# A nanobody against Enterococcus PTS glucose transporter subunit IIA

The target is PTS glucose transporter subunit IIA from Enterococcus: MIVLDGIFLYLKEGIKVFFYKKNKINLYNPVDGNVKFIDESTDPVFAQKLLGDGFIVEPQKGSIYSPVNGRVTTIFPTKHAIGLTTSNGDELLLHMGINTVEMKGDGFEIFTKENELVTQDTLLAEIDINKIKERGYSSEIIVVITKNEKDFVVLNNIGILPHSKEIGSLSNGM

The starting nanobody, numbered sequentially along its chain: EVQLVESGGGLVQAGGSLRLSCVASGIDVELYFIAWYRQPPGNERDWVATIIGPFTFYADSVKGRFTVSRDNAKNTLYLQMNSLEPEDTATYYCWDHDHKIWGQGTLVTVSS

Computed backbone of the complex, before any changes:
């Protein structure tokens, strides 16, 4: 089975131009909390988009859901981060807290596994927000598009929102 | 105590290659957010590349020419630099983002 990431193979051959509608990739709020723009992150590396465009959520609850319909690709051994892909092959990093690798998995419980298909309603993890804060770390949830290409995030809804609510989409910029 | 020690710098002709090493102690490079930066003469430090878990990221100026990798058994991060240009002349630093620790740097000079 050939998986075509693009209709542009036909465009390079130059015979006839056919436009295919790309799948719209919706972004969903992963956690009950305050959805903000990525440049509001307290970590300059994320805020300056060195790892890609994205968004953050200041969580009010600890149940973390998938921000996309897609597939789990990576679960970090320390449980503080999860890698995901979309149907268009976009790659995302879900990073739970800042410097939370130092917790060595304490305060994190994973409910998914590598290669699992997920939707906006799929519970990925439970985090202990109080323990994260007591240990001196930010509980900020960070979602970034790790494919360092032309993709960027469009947010249509920000502020305090329930988990699994559609908050925006991925856009392929020129 | 976290320490990062860079090595592998030197003088190279334009178009050449070098591989830099960053040996870490006090942390596990597989788990921690480690990056390469460089400081050209008379300029500020610029981000070059980052590796986090299986993910790698590159500044636009080095994409396709530089590759970051690691050897977990040696607790070492590598920067393979190919097709070097005079503009790549800089002191190259390893950075541990989680602990805010710099290495001492290794000088790369690319002659035309």
């Amino acid at each position: 089975m050939i998986v075509l990431d693009g209709i542009f193979l036909y465009l390079k051959e130059g015979i006839k131009v056919f436009f295919y509608k790309k799948n719209k990739i919706n972004l969903y709020n992963p956690v009950d909390g305050n959805v903000k723009f990525i440049d509001e992150s307290t970590d300059p590396v994320f805020a300056q988009k060195l790892l890609g465009d994205g968004f953050i959520v200041e969580p009010q609850k600890g149940s973390i859901y998938s921000p996309v319909n897609g597939r789990v690709t990576t679960i970090f051994p320390t449980k503080h981060a999860i890698g995901l892909t979309t149907s268009n092959g976009d790659e995302l990093l879900l990073h739970m807290g800042i410097n939370t690798v130092e917790m060595k998995g304490d305060g994190f419980e994973i409910f998914t596994k590598e290669n699992e298909l997920v939707t906006q309603d799929t519970l990925l993890a439970e985090i202990d927000i109080n323990k994260i804060k007591e240990r001196g770390y930010s509980s900020e949830i960070i979602v970034v598009i790790t494919k360092n290409e032309k993709d960027f995030v469009v947010l249509n809804n920000i502020g305090i929102l329930p988990h699994s609510k559609e908050i925006g989409s991925l856009s392929n910029g020129m | 105590e976290v320490q990062l020690v860079e090595s592998g710098g030197g003088l190279v002709q334009a178009g050449g290659s070098l591989r830099l090493s960053c040996v870490a102690s006090g942390i596990d490079v597989e788990l921690y957010f480690i990056a390469w930066y460089r400081q050209p003469p008379g300029n500020e430090r610029d981000w070059v590349a980052t590796i986090i878990g299986p993910f790698t990221f590159y500044a636009d100026s080095v994409k396709g020419r530089f590759t970051v990798s690691r050897d977990n058994a040696k607790n070492t991060l590598y920067l393979q630099m190919n097709s070097l240009e005079p503009e790549d002349t800089a002191t190259y630093y390893c950075w541990d983002h989680d602990h805010k620790i710099w290495g001492q740097g290794t000088l790369v000079t690319v002659s035309s």

All structures and outcomes here are computed predictions, plausible but untested by experiment.

## The CDR2 and CDR3 loops

Should G53P and D98E go into the affinity-maturation round together? No; they are predicted to undermine binding severely. Binder Gly53 in CDR2 only grazes target Phe76, and binder Asp98 in CDR3 lies just within reach of target Asn99 and Val101. With both changed, the nanobody has no reliable placement, and neither change can be blamed alone.

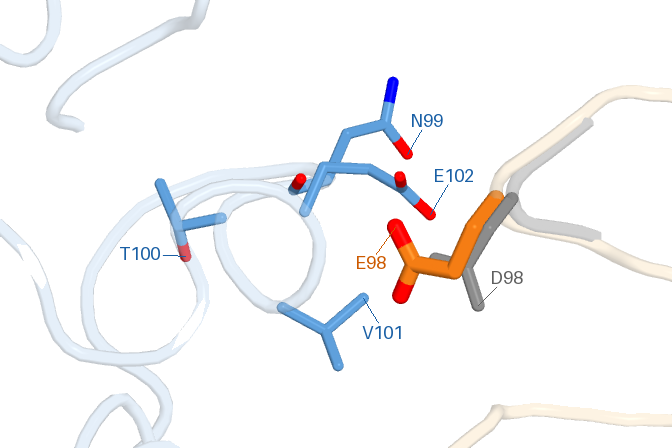
D98E beside target Asn99, Val101 and Glu102, with the old side chain gray, the new one orange and target residues blue. Only one of the repeated predictions is pictured each time, with dashes for its possible hydrogen bonds; some don't hold up in repeat predictions, and the text doesn't count them.

Is binding gained or reduced with F57W? Gained, by prediction, and this design becomes the baseline. Binder Phe57 in CDR2 rests against target Leu51 and Thr146. Tryptophan keeps those contacts, reaches target Leu93 and hydrogen-bonds to the Leu51 backbone. Its broader ring and NH donor probably suit a greasy patch with exposed backbone, although binder Leu31 loses contact with target Thr78.

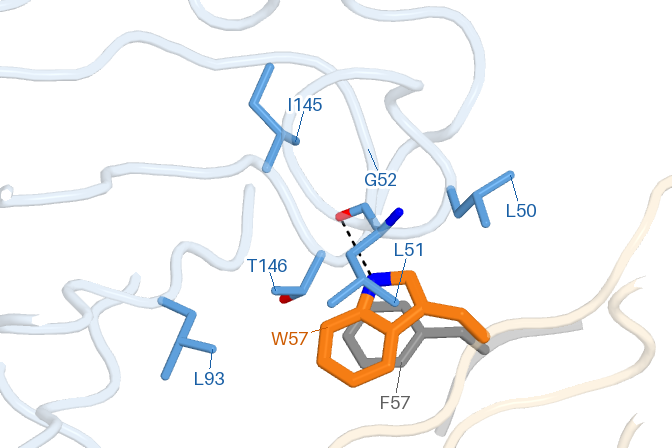
F57W among target Leu51, Leu93 and Thr146.

## Around target Val101 and Glu102

Suppose Y32N were introduced into CDR1. What would happen to binding? Little change is predicted, and the baseline keeps tyrosine. Binder Tyr32 lies against target Val101 and Glu102 and hydrogen-bonds to Glu102 and Lys104. Asparagine retains only the bond to Glu102, which suggests that this bond matters more than the ring.

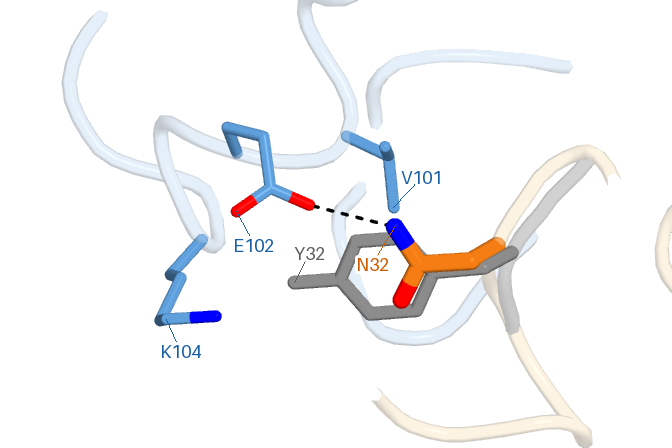
Y32N facing target Val101, Glu102 and Lys104.

Our budget covers only variants that improve binding. Does D98G qualify? It doesn't; predicted binding goes down. In this baseline, binder Asp98 leans on target Val101, whereas glycine merely brushes target Asn99. Binder Phe33 also shifts, and binder Trp57 loses target Leu93. Lost packing and a more flexible CDR3 may both contribute.

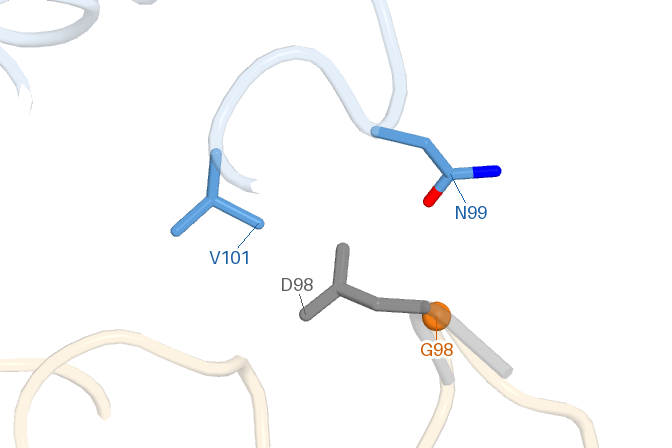
D98G near target Asn99 and Val101.

## The hydrophobic face from target Leu51 to Phe76

Should W57M go into the maturation round? No; it is expected to weaken binding greatly. Methionine at binder position 57 still touches target Leu51 and Thr146 and adds Leu50 and Glu149, but it gives up Leu93 and the backbone hydrogen bond. Binder Phe55 also loses target Phe76. A flexible chain seems a poor substitute for a flat ring here.

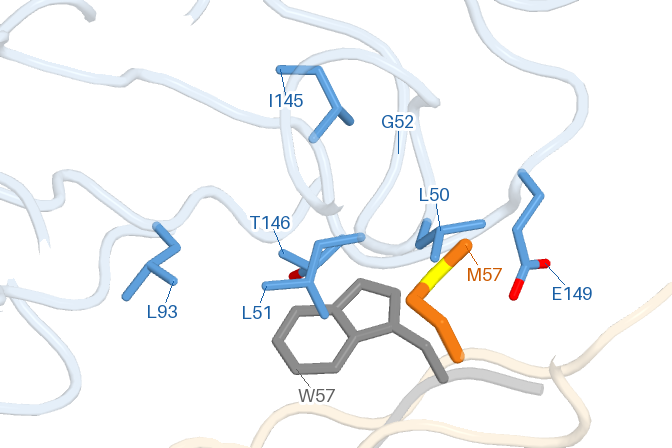
W57M with target Leu50, Leu51, Leu93, Thr146 and Glu149.

Is binding gained or reduced with I52F? The prediction is a gain, so I52F joins F57W in the baseline. Binder Ile52 in CDR2 meets only target Phe76, while phenylalanine also reaches target Ala81, Leu93 and His95. The ring probably fills space that isoleucine leaves empty. Nearby, binder Phe33 trades target Val45 for Phe46, Leu93 and His95. The gain comes even though binder Tyr32 and Asp98 let go of target Lys104 and Val101, respectively.

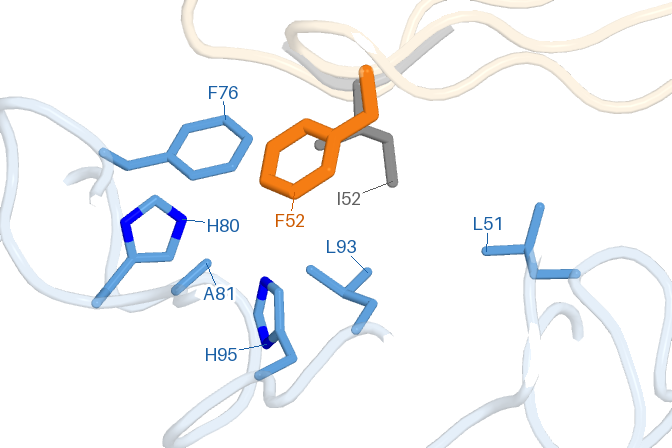
I52F among target Phe76, Ala81, Leu93 and His95.

Suppose we introduce P54T. What happens to binding? It is predicted to weaken. Binder Pro54 in CDR2 sits against target Thr74 and Phe76, but threonine keeps only a faint touch on Thr74. Proline likely supplies both a nonpolar surface and a fixed bend in the loop.

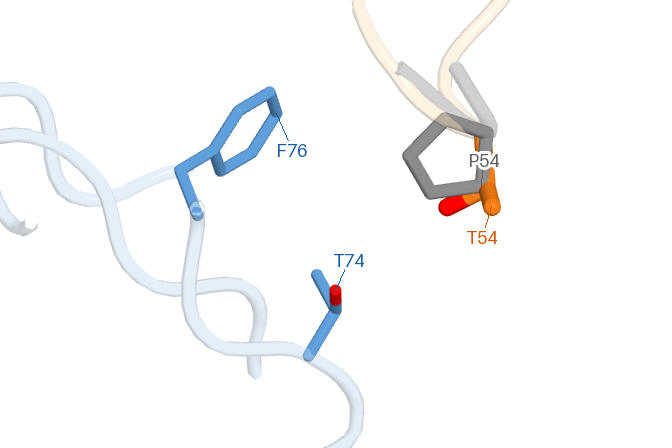
P54T beside target Thr74 and Phe76.

## CDR1 and CDR2 side by side

If we pay only for improvements, does Y32R with T50S qualify? It doesn't; computed binding drops sharply. Binder Tyr32 contacts target Val101 and hydrogen-bonds to Glu102, while binder Thr50 touches target Leu51. Arginine might look like a natural partner for glutamate, but this design yields no trustworthy bound structure, so we cannot separate the effects of its changes.

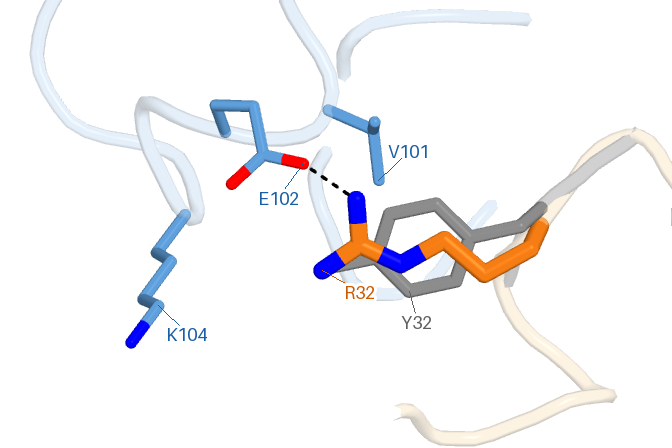
Y32R near target Val101, Glu102 and Lys104.

Does F52Y belong in the maturation round? No; modelled binding suffers. Tyrosine at binder position 52 keeps target Phe76, Leu93 and His95 and adds hydrogen bonds to His80 and His95. However, it loses target Ala81, and binder Phe33 slips from target Phe46, Leu93 and His95 back to Val45. The new bonds may not repay the cost of burying a hydroxyl and disturbing the packing.

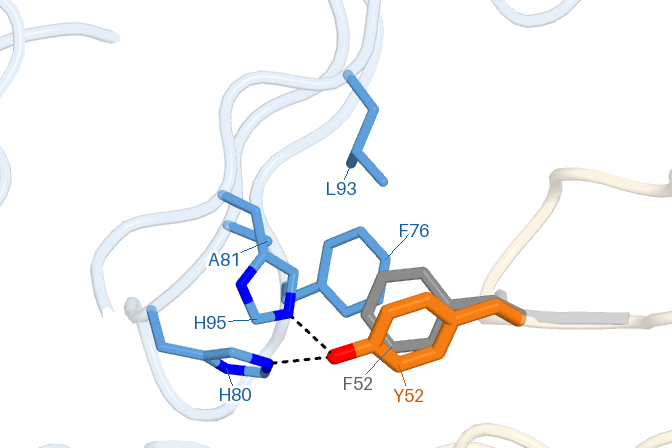
F52Y among target Phe76, His80, Ala81, Leu93 and His95.

Is binding gained or reduced with G53R? Greatly reduced, in the prediction. Arginine makes fuller contact with target Phe76 than binder Gly53 does, but binder Pro54 loses that same ring, and binder His97 loses its packing against target Asp43. Perhaps this CDR2 turn needs the small size and backbone freedom of glycine. That would also fit the earlier design containing G53P.

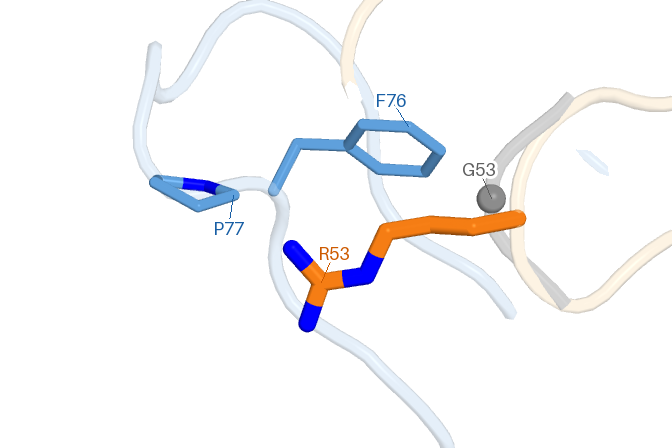
G53R beside target Phe76 and Pro77.

What would happen to binding if F55L were introduced? It would be expected to weaken greatly. Binder Phe55 in CDR2 spans target Phe76, Gly83, Leu93 and Thr146. Leucine holds only Leu93, and binder Pro54 again loses target Phe76. Being hydrophobic is apparently not enough without the reach of the ring.

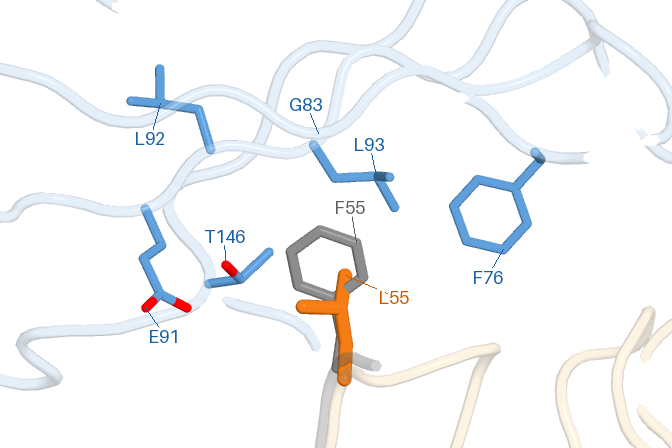
F55L with target Phe76, Gly83, Leu93 and Thr146.

## CDR1 and its neighbours

On a budget reserved for improvements, does L31G qualify? It doesn't; predicted binding falls. Binder Leu31 rests on target Pro77, while glycine only skims target His80 and Val101. The binder's framework Trp47 also loses target Leu50. Removing the side chain probably sacrifices useful nonpolar contact and may loosen CDR1.

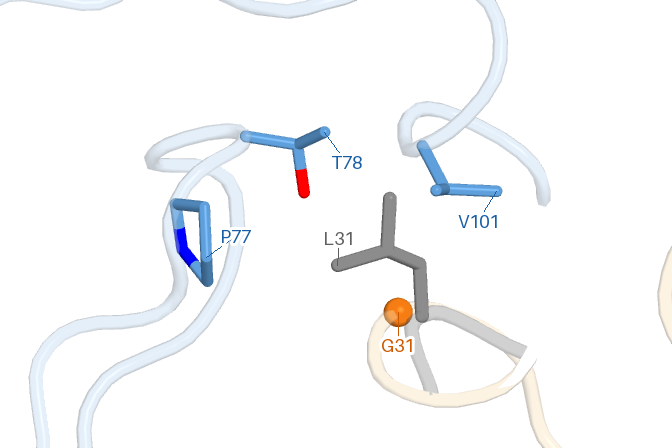
L31G near target Pro77, Thr78 and Val101.

Should Y32I go forward to maturation? No; it is predicted to undermine binding. Isoleucine scarcely reaches target Val101 and cannot make the hydrogen bond that binder Tyr32 offers to target Glu102. Binder His99 picks up a bond to that glutamate, apparently without making up the loss.

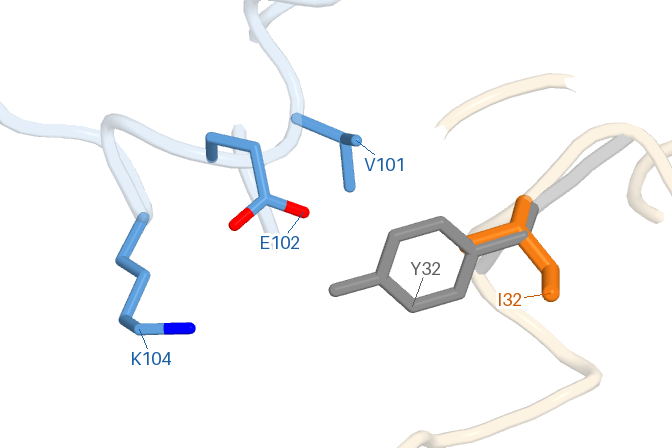
Y32I facing target Val101, Glu102 and Lys104.

Is binding gained or reduced with Y32Q? Reduced, as modelled. Glutamine could donate a hydrogen bond, yet at binder position 32 it only grazes target Val101 and Glu102. Recall that asparagine, on an earlier baseline, keeps the Glu102 bond and holds level. A polar group seems to help only when its geometry lets that bond form.

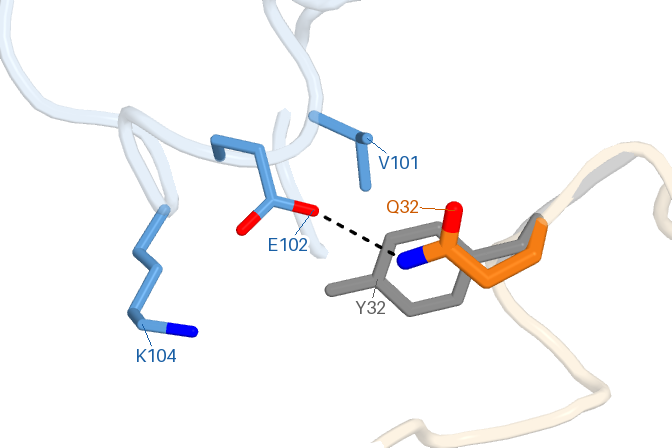
Y32Q beside target Val101, Glu102 and Lys104.

Suppose F33M and H99N were introduced together. What would happen to binding? It is predicted to improve, and both enter the baseline. Binder Phe33 in CDR1 touches target Phe46, Leu51, Leu93 and His95, while methionine keeps only Leu51. In CDR3, binder His99 hardly meets target Glu102, whereas asparagine hydrogen-bonds to it. Binder Asp98 regains target Val101, though binder His97 loses packing against target Asp43. A better seated CDR3 may outweigh the lost ring contacts, but neither change is tested alone.

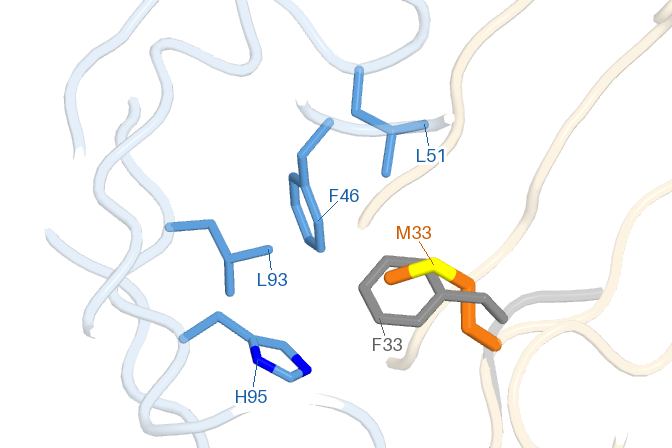
F33M among target Phe46, Leu51, Leu93 and His95.

## The pocket at target Ala81 and His95

With funds only for tighter binders, does F52P qualify? It doesn't; predicted binding falls steeply. Binder Phe52 now nestles among target Phe76, His80, Ala81, Leu93 and His95. With proline, no dependable bound arrangement emerges. It probably leaves this pocket unfilled and may distort the CDR2 backbone.

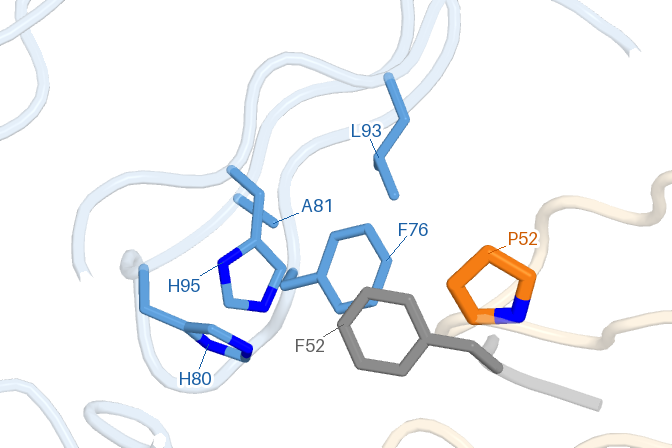
F52P with target Phe76, His80, Ala81, Leu93 and His95.

## The whole interface

The best design carries F33M, I52F, F57W and H99N, and is predicted to bind far better than the start, with a confidently modelled interface: EVQLVESGGGLVQAGGSLRLSCVASGIDVELYMIAWYRQPPGNERDWVATIFGPFTWYADSVKGRFTVSRDNAKNTLYLQMNSLEPEDTATYYCWDHDNKIWGQGTLVTVSS

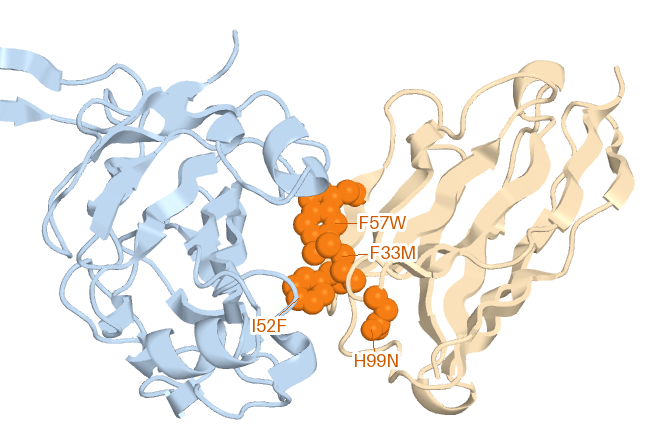
The final complex, with the target pale blue, the binder pale orange and side chains that differ from the start as orange spheres.

So what does this target want from a binder? The predictions favor an aromatic CDR2 spread over the hydrophobic face formed by target Leu51, Phe76 and Leu93. Binder Phe52 fills the pocket by target Ala81 and His95, binder Phe55 bridges target Phe76 and Thr146, and binder Trp57 combines packing with a hydrogen bond to the target's backbone. Gly53 and Pro54 in the binder appear to shape the turn that presents these rings.

Around that core, the predictions favor a nonpolar side chain at binder position 31 against target Pro77, and a well placed hydrogen-bond donor at binder position 32 for target Glu102. Binder Met33 and Asn99 are favored as a pair, with Asp98 retained in CDR3. They argue against replacing the CDR2 rings with nonaromatic side chains, adding a hydroxyl at binder position 52, altering the glycine-proline turn, or trimming binder positions 31 and 98 to glycine.